# An antibody Fv against a PH domain-containing protein

The site on this PH domain-containing protein from Pseudomonadota posed a mixed chemical problem. Its strands and loops set basic side chains beside acidic and hydrophobic ones, among exposed backbone groups. A binder had to cover the nonpolar patches while compensating the polar groups for the water they lost.

Target sequence: MENEEMMIHVRFAPDGTVVKISECPSELSTQQWFNLLASSTTDHYETLSGGRALFRLPKQQVDQLKSSAA

Starting Fv: VH: QVQLVQSGAEVKKPGSSVKVSCKASGYTFSSYSIEWVRQAPGQGLEWMGIIDLYEGDIDYNQRFKGRVTITADESTSTAYMELSSLRSEDTAVYYCAREQPRRGTALALWGQGTLVTVSS VL: DIVMTQTPLSLSVTPGQPASISCRSSQSLDGKYLKGYLHWYLQKPGQSPQLLIYEVSNRFSGVPDRFSGSGSGTDFTLKISRVEAEDVGVYYCMQALQFPLTFGQGTKLEIK

In silico complex, binder last:
Amino acid sequence: MENEEMMIHVRFAPDGTVVKISECPSELSTQQWFNLLASSTTDHYETLSGGRALFRLPKQQVDQLKSSAA
Amino acid sequence: QVQLVQSGAEVKKPGSSVKVSCKASGYTFSSYSIEWVRQAPGQGLEWMGIIDLYEGDIDYNQRFKGRVTITADESTSTAYMELSSLRSEDTAVYYCAREQPRRGTALALWGQGTLVTVSS
Amino acid sequence: DIVMTQTPLSLSVTPGQPASISCRSSQSLDGKYLKGYLHWYLQKPGQSPQLLIYEVSNRFSGVPDRFSGSGSGTDFTLKISRVEAEDVGVYYCMQALQFPLTFGQGTKLEIK
């Protein structure tokens, strides 16, 4: 079965606080969503300039993580 | 061959605008960010802004107080930087550069530079 | 803005001798989830800048092993173990941790 990839974009304040994160479930804060994603993978996280990052994950994995938060 | 090719040198009068182009080739344009850096004669490097072509996000150096506009045309694989209300202090070489996600917040690929001279 | 301060601003080196350039940031470039935000560039006379060292200590493709980078926090160093004539130019450090991205003032390297 083919897995679609999904990108979860993150923006940090200089102190490392998550100030924006895409696809955040309504049940979680932005920090809780980031923590869940970060604990779920070590090798799908990419750093970008200016306090930006992304998680590049299969859509099915993202959907499972969202469901676990409900 | 992966490269960034910029438009030619320009001479402008104070108060006018300049639009510098940066044509990308040899890679998937929409997969990378393009950044703009300038260098006044005999001076160091100054970052102007970035366009993230994947998300379309743009961030500017606020020192330009809204005078800089960065755009892109995906159909021609070309990024643009427009600087308005030009002053003599804007005389500089303007570079585009490509940031690589994941392995690089670093600027690994640079255009050849475009000299913009602002004089009356 | 993060201010990047290079020392020295100018270096005159006899060929074959070592050189060392310091770069200091006004705040730590270390982050809990963000790593490797200090880079070094060389601008040879009449050329565009070129990437030399990325993420503190990694040599970019084609960069000779006489170049090395080190540091953490606010203090970073570029070293050239044996300077050659082709190494002349201006060296810049750059932080990419937060916008605006900022460069050091540059260190001009000349052959004595």
């Amino acid at each position: 079965m083919e897995n679609e990839e999904m990108m979860i974009h993150v923006r940090f304040a200089p102190d490392g606080t998550v100030v924006k994160i895409s696809e955040c479930p309504s049940e979680l804060s932005t920090q809780q969503w980031f923590n869940l994603l970060a604990s779920s993978t070590t090798d799908h996280y990419e750093t970008l300039s200016g306090g930006r990052a992304l998680f590049r994950l299969p859509k099915q994995q993202v959907d499972q993580l969202k469901s676990s938060a409900a | 061959q992966v490269q960034l090719v910029q438009s030619g040198a320009e001479v402008k009068k104070p108060g006018s605008s300049v639009k510098v182009s940066c044509k990308a080739s040899g890679y998937t344009f929409s997969s990378y960010s393009i950044e703009w850096v300038r260098q006044a004669p005999g001076q160091g490097l100054e970052w102007m802004g970035i366009i993230d072509l994947y998300e379309g996000d743009i961030d500017y150096n606020q020192r330009f107080k809204g005078r800089v506009t960065i755009t892109a045309d995906e159909s021609t694989s070309t990024a643009y930087m427009e600087l308005s209300s030009l002053r003599s202090e804007d005389t500089a070489v303007y570079y585009c550069a490509r940031e690589q996600p994941r392995r690089g917040t670093a600027l690994a690929l640079w255009g050849q530079g475009t000299l913009v001279t602002v004089s009356s | 803005d993060i201010v990047m301060t290079q020392t020295p601003l100018s270096l005159s080196v006899t060929p074959g001798q070592p050189a060392s350039i310091s770069c200091r940031s006004s705040q730590s470039l270390d982050g809990k989830y963000l790593k490797g935000y200090l880079h070094w560039y060389l601008q040879k006379p009449g050329q565009s800048p070129q990437l030399l060292i990325y993420e503190v200590s990694n040599r970019f493709s084609g960069v000779p092993d006489r170049f090395s980078g080190s540091g953490s926090g606010t203090d970073f160093t570029l070293k050239i173990s044996r300077v050659e004539a082709e190494d002349v130019g201006v060296y810049y450090c750059m932080q990419a941790l937060q916008f605006p991205l900022t460069f050091g003032q540059g260190t001009k390297l000349e052959i004595k």

Residues are numbered sequentially along each chain, not by an antibody scheme. Each step modified the best design so far, called the parent. However plausible, all structures and binding effects here were computed, not measured.

## The heavy-chain loops and neighbouring light-chain residues

Predicted affinity after heavy-chain Tyr54Val and light-chain Gln98Leu turned out lower. The tyrosine had rested on target Met7 and His9, and the glutamine on target Pro14. Valine may have been too short to stand in for the ring, but the variant could not be placed reliably.

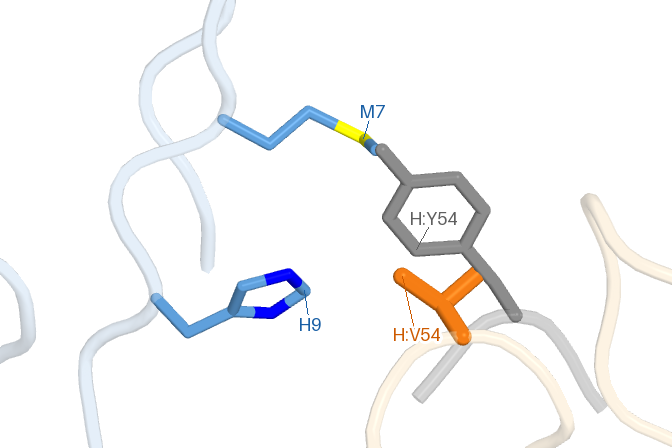
Heavy-chain Tyr54Val beside target Met7 and His9, with the old side chain gray, the new one orange and target residues blue. These views use one predicted model apiece and draw its polar contacts as dashes; a bond that most other predictions lack is treated as absent in the text.

Modelling placed heavy-chain Glu35Asn with Pro101Asn below the parent. The glutamate had only grazed target Ser49, and the proline had no lasting contact, so contacts did not explain the loss. No dependable structure emerged, though removing proline might have loosened CDR-H3.

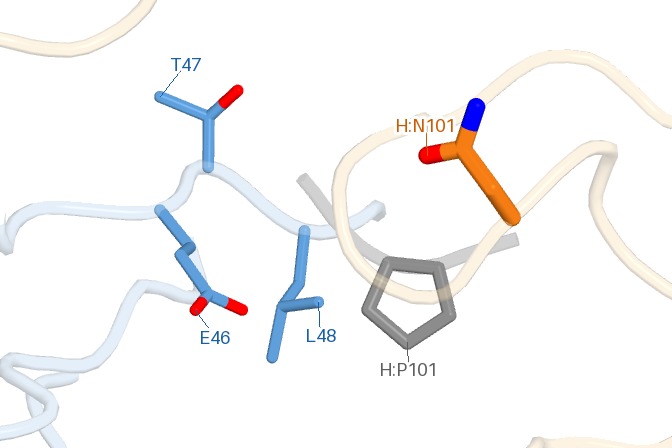
Heavy-chain Pro101Asn, laid onto the parent's pose, near target Glu46, Thr47 and Leu48.

The predicted interface for heavy-chain Ile50Leu with Glu99Asp was worse than the parent's. The isoleucine had brushed target Arg52, with which the glutamate formed a salt bridge. Aspartate kept the charge but, one carbon shorter, perhaps lacked the reach. The variant's pose was uncertain.

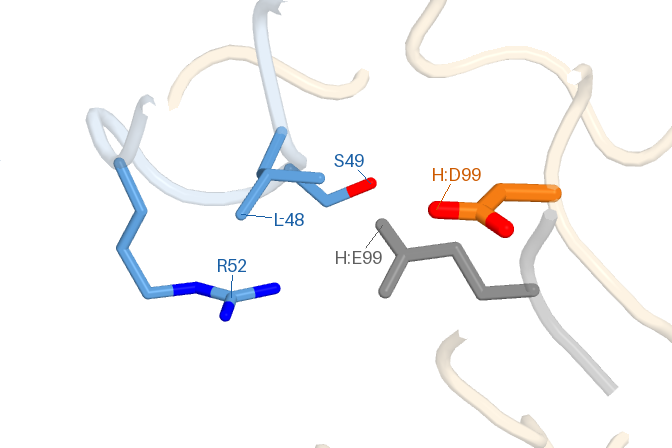
Heavy-chain Glu99Asp beside target Leu48, Ser49 and Arg52.

With heavy-chain Glu99Leu and Arg102Tyr plus light-chain Tyr37Val, expected affinity fell. The heavy-chain replacements removed the charges paired with target Arg52 and Glu46, whereas the light-chain tyrosine had only skimmed target Thr47 and Leu48. Lost salt bridges were a plausible cause, with no reliable pose to confirm it.

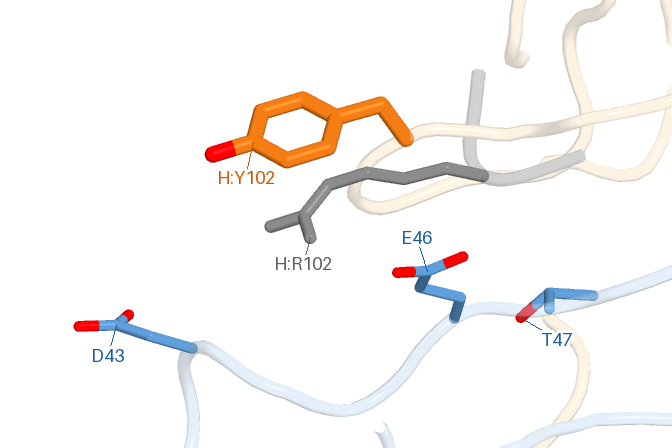
Heavy-chain Arg102Tyr beside target Asp43, Glu46 and Thr47.

## CDR-L3 and the heavy chain around target Ser49

Heavy-chain Pro101Leu with light-chain Phe99His was computed to rank far below the parent and yielded no trustworthy pose. The proline had lacked a steady partner, but the phenylalanine had covered target Ser49, Gly50 and Arg52. A smaller, more polar ring probably suited that surface less well.

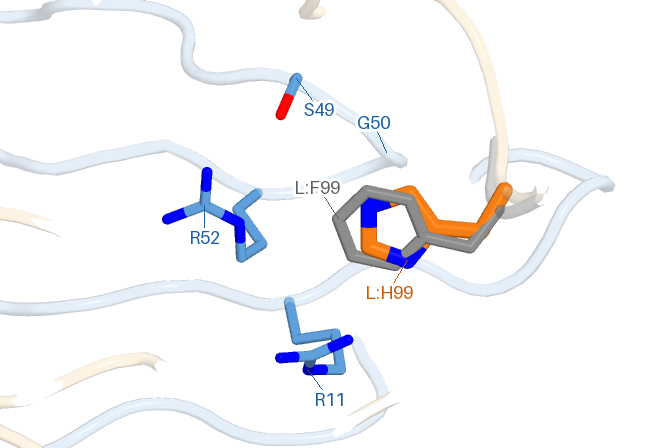
Light-chain Phe99His beside target Arg11, Ser49, Gly50 and Arg52.

For heavy-chain Thr105Gly with light-chain Ala96Ser, the modelled interface was better, and both were carried forward. The threonine had lain against target Thr47, Leu48 and Ser49, which glycine hardly touched. The serine kept alanine's contact with target Ser49 and its backbone hydrogen bond to Gly50. Heavy-chain Glu99 gained packing on target Leu48, although heavy-chain Arg102 lost its salt bridge. Removing bulk may have let CDR-H3 settle differently.

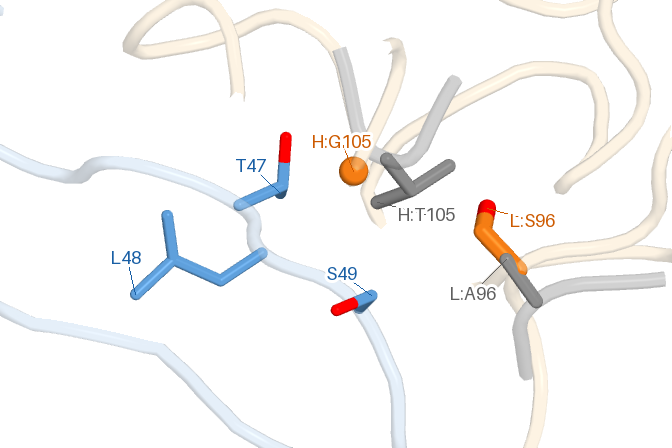
Heavy-chain Thr105Gly and light-chain Ala96Ser beside target Thr47, Leu48 and Ser49.

Predicted affinity following heavy-chain Glu55Ala and light-chain Ser96Ile came out higher, making this the parent. Alanine stayed against target His9 but gave up a salt bridge to Lys20. Isoleucine kept serine's contacts, perhaps covering target Ser49 more fully. New hydrogen bonds joined heavy-chain Ser33 to target Arg52 and heavy-chain Tyr54 to the backbone of target Met7, while heavy-chain Pro101 settled onto target Leu48. Neither replacement could be credited alone.

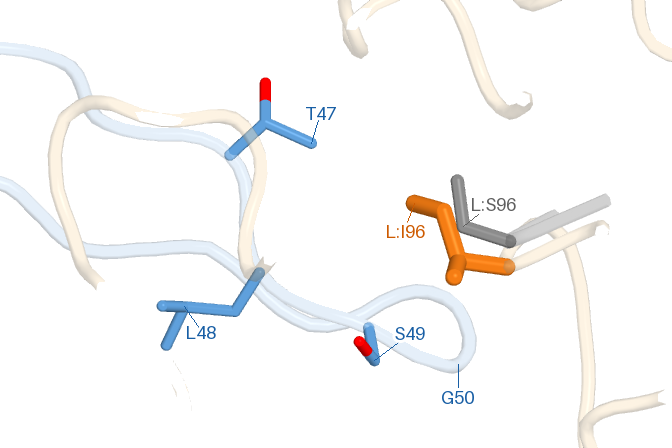
Light-chain Ser96Ile beside target Thr47, Leu48, Ser49 and Gly50.

The calculations put heavy-chain Gly105Asn with light-chain Phe99Asn far below the parent. The heavy-chain asparagine hydrogen-bonded to the backbone of target Thr47, as glycine had, but lacked glycine's bond to target Ser49. The light-chain asparagine scarcely reached target Gly50, where the ring had spanned Ser49, Gly50 and Arg52. As with histidine, the loss of nonpolar cover was a likely cost.

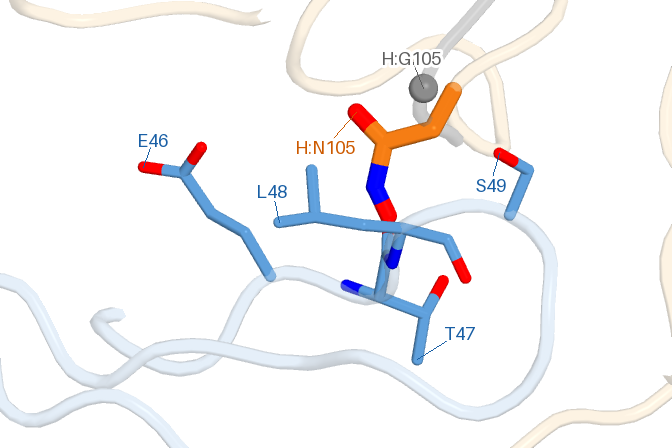
Heavy-chain Gly105Asn beside target Glu46, Thr47, Leu48 and Ser49.

The computed interface for heavy-chain Asp57Asn with light-chain Ile96Leu was far worse. Aspartate had formed salt bridges with target Arg11 and Lys20, whereas neutral asparagine made only a hydrogen bond to the lysine. Leucine preserved isoleucine's contacts, though heavy-chain Glu99 lost its hold on target Leu48 and the Ser49 backbone. The missing charge seemed the simplest explanation, but leucine's different branching could also have mattered.

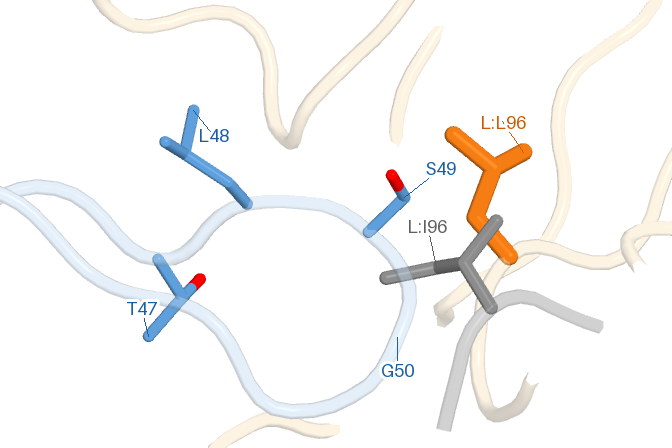
Light-chain Ile96Leu beside target Thr47, Leu48, Ser49 and Gly50.

## CDR-H3 along target Glu46 and Thr47

After heavy-chain Ala55Val, Arg102Gly and Arg103Gln, predicted affinity rose, and all three entered the parent. Valine remained on target His9, and glutamine lightly touched target Thr47, where its predecessor had no steady contact. Heavy-chain Arg102 had paired with target Glu46 but also lay near the like charge of target Arg56. Glycine instead bonded backbone to backbone with target Thr47, which also gained a hydrogen bond from heavy-chain Gly104. Reduced repulsion and rearranged backbone pairing may have outweighed the lost salt bridge.

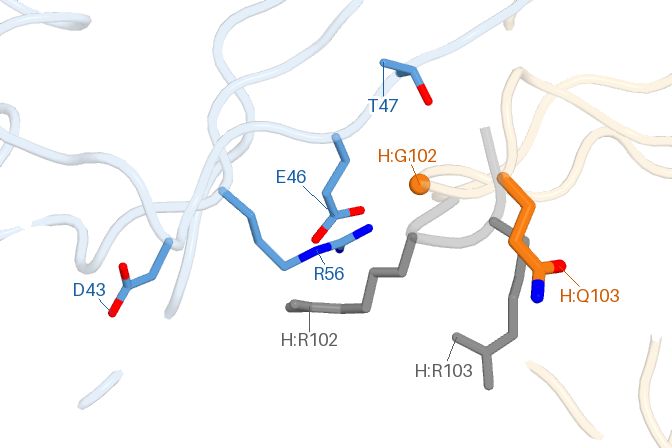
Heavy-chain Arg102Gly and Arg103Gln beside target Asp43, Glu46, Thr47 and Arg56.

Modelling ranked heavy-chain Gly102Arg with light-chain Ile96Ala far beneath the parent. Arginine recovered the salt bridge to target Glu46 and kept the Thr47 backbone bond, while alanine retained isoleucine's partners. These local contacts did not explain the drop. Farther away, heavy-chain Asp52 and Tyr54 lost hydrogen bonds to target His9 and Met7, suggesting a shifted fit.

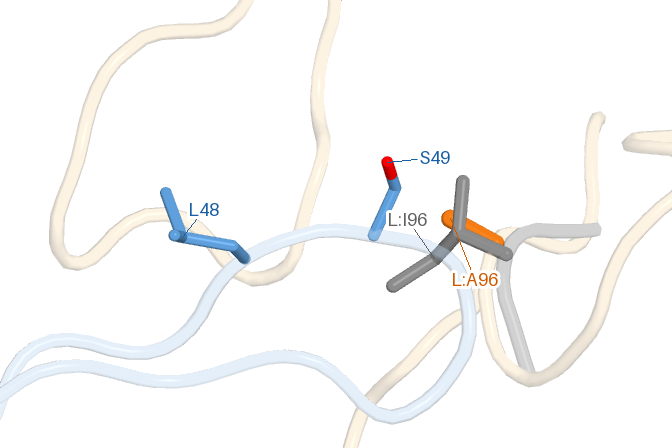
Light-chain Ile96Ala beside target Leu48 and Ser49.

With heavy-chain Ser33Tyr and Gly104Trp, the interface was predicted to be much worse. The serine had hydrogen-bonded to target Arg52, and the glycine backbone to target Thr47. Large rings probably crowded these close approaches, although no convincing pose was available.

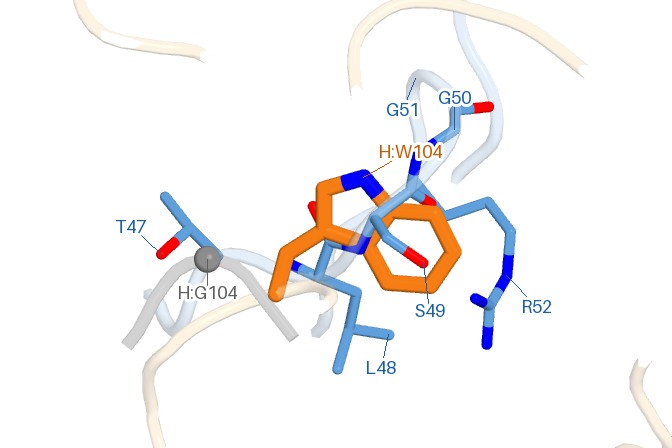
Heavy-chain Gly104Trp, laid onto the parent's pose, near target Thr47 through Arg52.

Expected affinity following heavy-chain Gly102Arg and Gly105Pro dropped sharply. Arginine traded the backbone bond with target Thr47 for a salt bridge to Glu46, again close to target Arg56. Proline pressed on target Thr47, Leu48 and Ser49, which glycine had merely brushed, but heavy-chain Gly104 lost its hydrogen bond. Added side-chain contact apparently could not make up for lost backbone bonding.

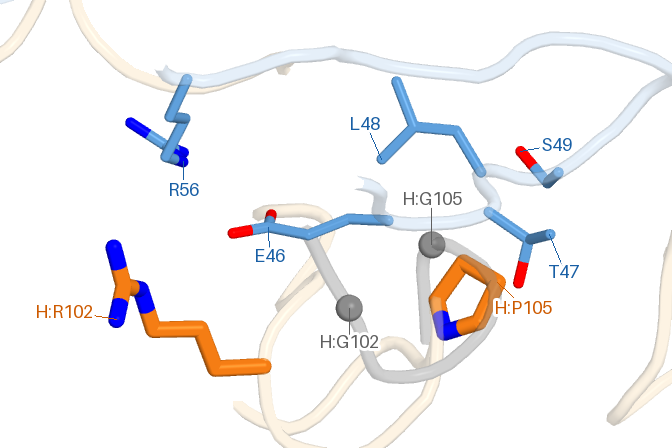
Heavy-chain Gly105Pro and Gly102Arg beside target Glu46 through Ser49 and Arg56.

The step combining heavy-chain Pro101Ser with light-chain Lys32Glu and Ile96Ala was computed to fall below the parent. Serine hydrogen-bonded to target Glu46 and Arg56 but gave up proline's packing on target Leu48 and Leu54. The glutamate lost lysine's contact with target Gly16, and neighbouring light-chain Tyr33 left target Phe12 and Gly16. Alanine kept isoleucine's contacts. The new polar bonds seemingly did not repay the lost packing.

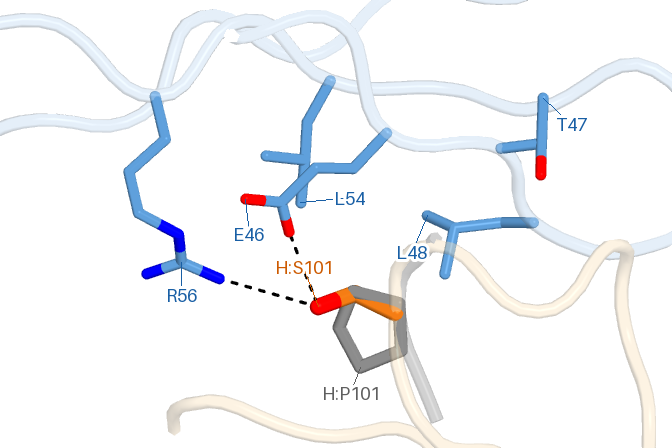
Heavy-chain Pro101Ser beside target Glu46, Thr47, Leu48, Leu54 and Arg56.

The modelled interface for heavy-chain Glu99Lys with light-chain Leu34Thr was far poorer than the parent's. Glutamate had engaged target Ser49 and Arg52, whereas lysine paired with target Glu46 and approached the positive Arg56. The light-chain position made only glancing contact either way. Charge reversal probably disrupted the network around target Arg52, which also lost its bond to heavy-chain Ser33.

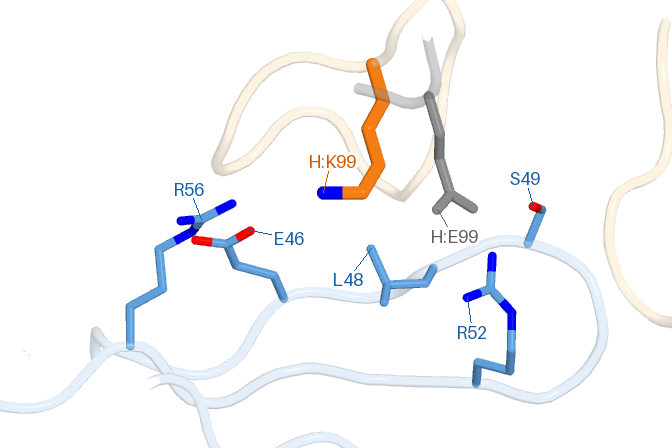
Heavy-chain Glu99Lys beside target Glu46, Leu48, Ser49, Arg52 and Arg56.

Predicted affinity after heavy-chain Gly102Pro and Gly105Phe was much lower, and the pose was unresolved. The first glycine had paired with the backbone of target Thr47, and the second had skimmed Thr47 through Ser49. Proline restricts the backbone and lacks an amide hydrogen, while phenylalanine needs room, so either could have spoiled this approach.

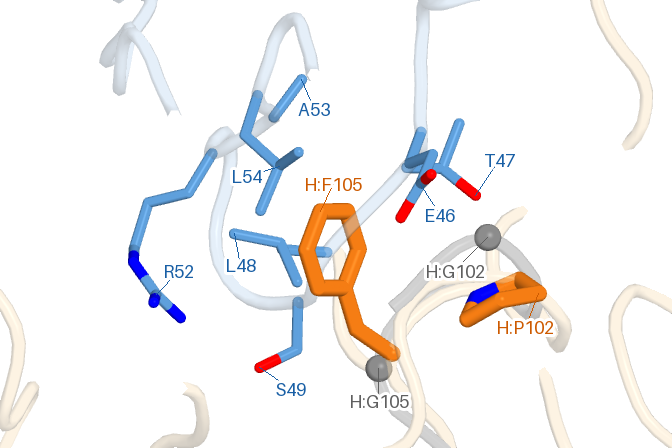
Heavy-chain Gly105Phe and Gly102Pro, laid onto the parent's pose, near target Glu46 through Ser49 and Arg52 through Leu54.

## The whole interface

The best design carried heavy-chain Glu55Val, Arg102Gly, Arg103Gln and Thr105Gly, with light-chain Ala96Ile. It was predicted to be far better than the start, with moderate confidence in its modelled interface.

Final Fv: VH: QVQLVQSGAEVKKPGSSVKVSCKASGYTFSSYSIEWVRQAPGQGLEWMGIIDLYVGDIDYNQRFKGRVTITADESTSTAYMELSSLRSEDTAVYYCAREQPGQGGALALWGQGTLVTVSS VL: DIVMTQTPLSLSVTPGQPASISCRSSQSLDGKYLKGYLHWYLQKPGQSPQLLIYEVSNRFSGVPDRFSGSGSGTDFTLKISRVEAEDVGVYYCMQILQFPLTFGQGTKLEIK

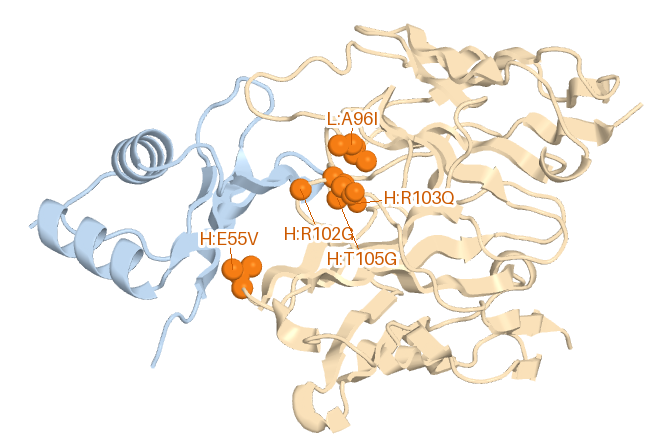
The whole final complex, with the target pale blue, the binder pale orange and side chains that differ from the start as orange spheres.

Because replacements always came in groups, preferences at single positions remained inferences. The predictions favored acids facing the target's basic residues: heavy-chain Asp52 and Glu99 at target Arg52, heavy-chain Asp57 at target Arg11 and Lys20, and heavy-chain Asp59 at target Arg11. Along the strand bearing target Thr47, they favored glycines at heavy-chain 102, 104 and 105, with heavy-chain Pro101 against the nearby target leucines.

For packing, they favored aromatic rings at heavy-chain Tyr54 and light-chain Phe99, isoleucine at light-chain 96 over target Ser49, and a small nonpolar residue at heavy-chain 55 against target His9. They disfavored shortening, neutralizing or reversing heavy-chain Glu99, neutralizing heavy-chain Asp57, shrinking those rings, placing positive charge near target Arg56, and adding bulk where the CDR-H3 backbone met the target.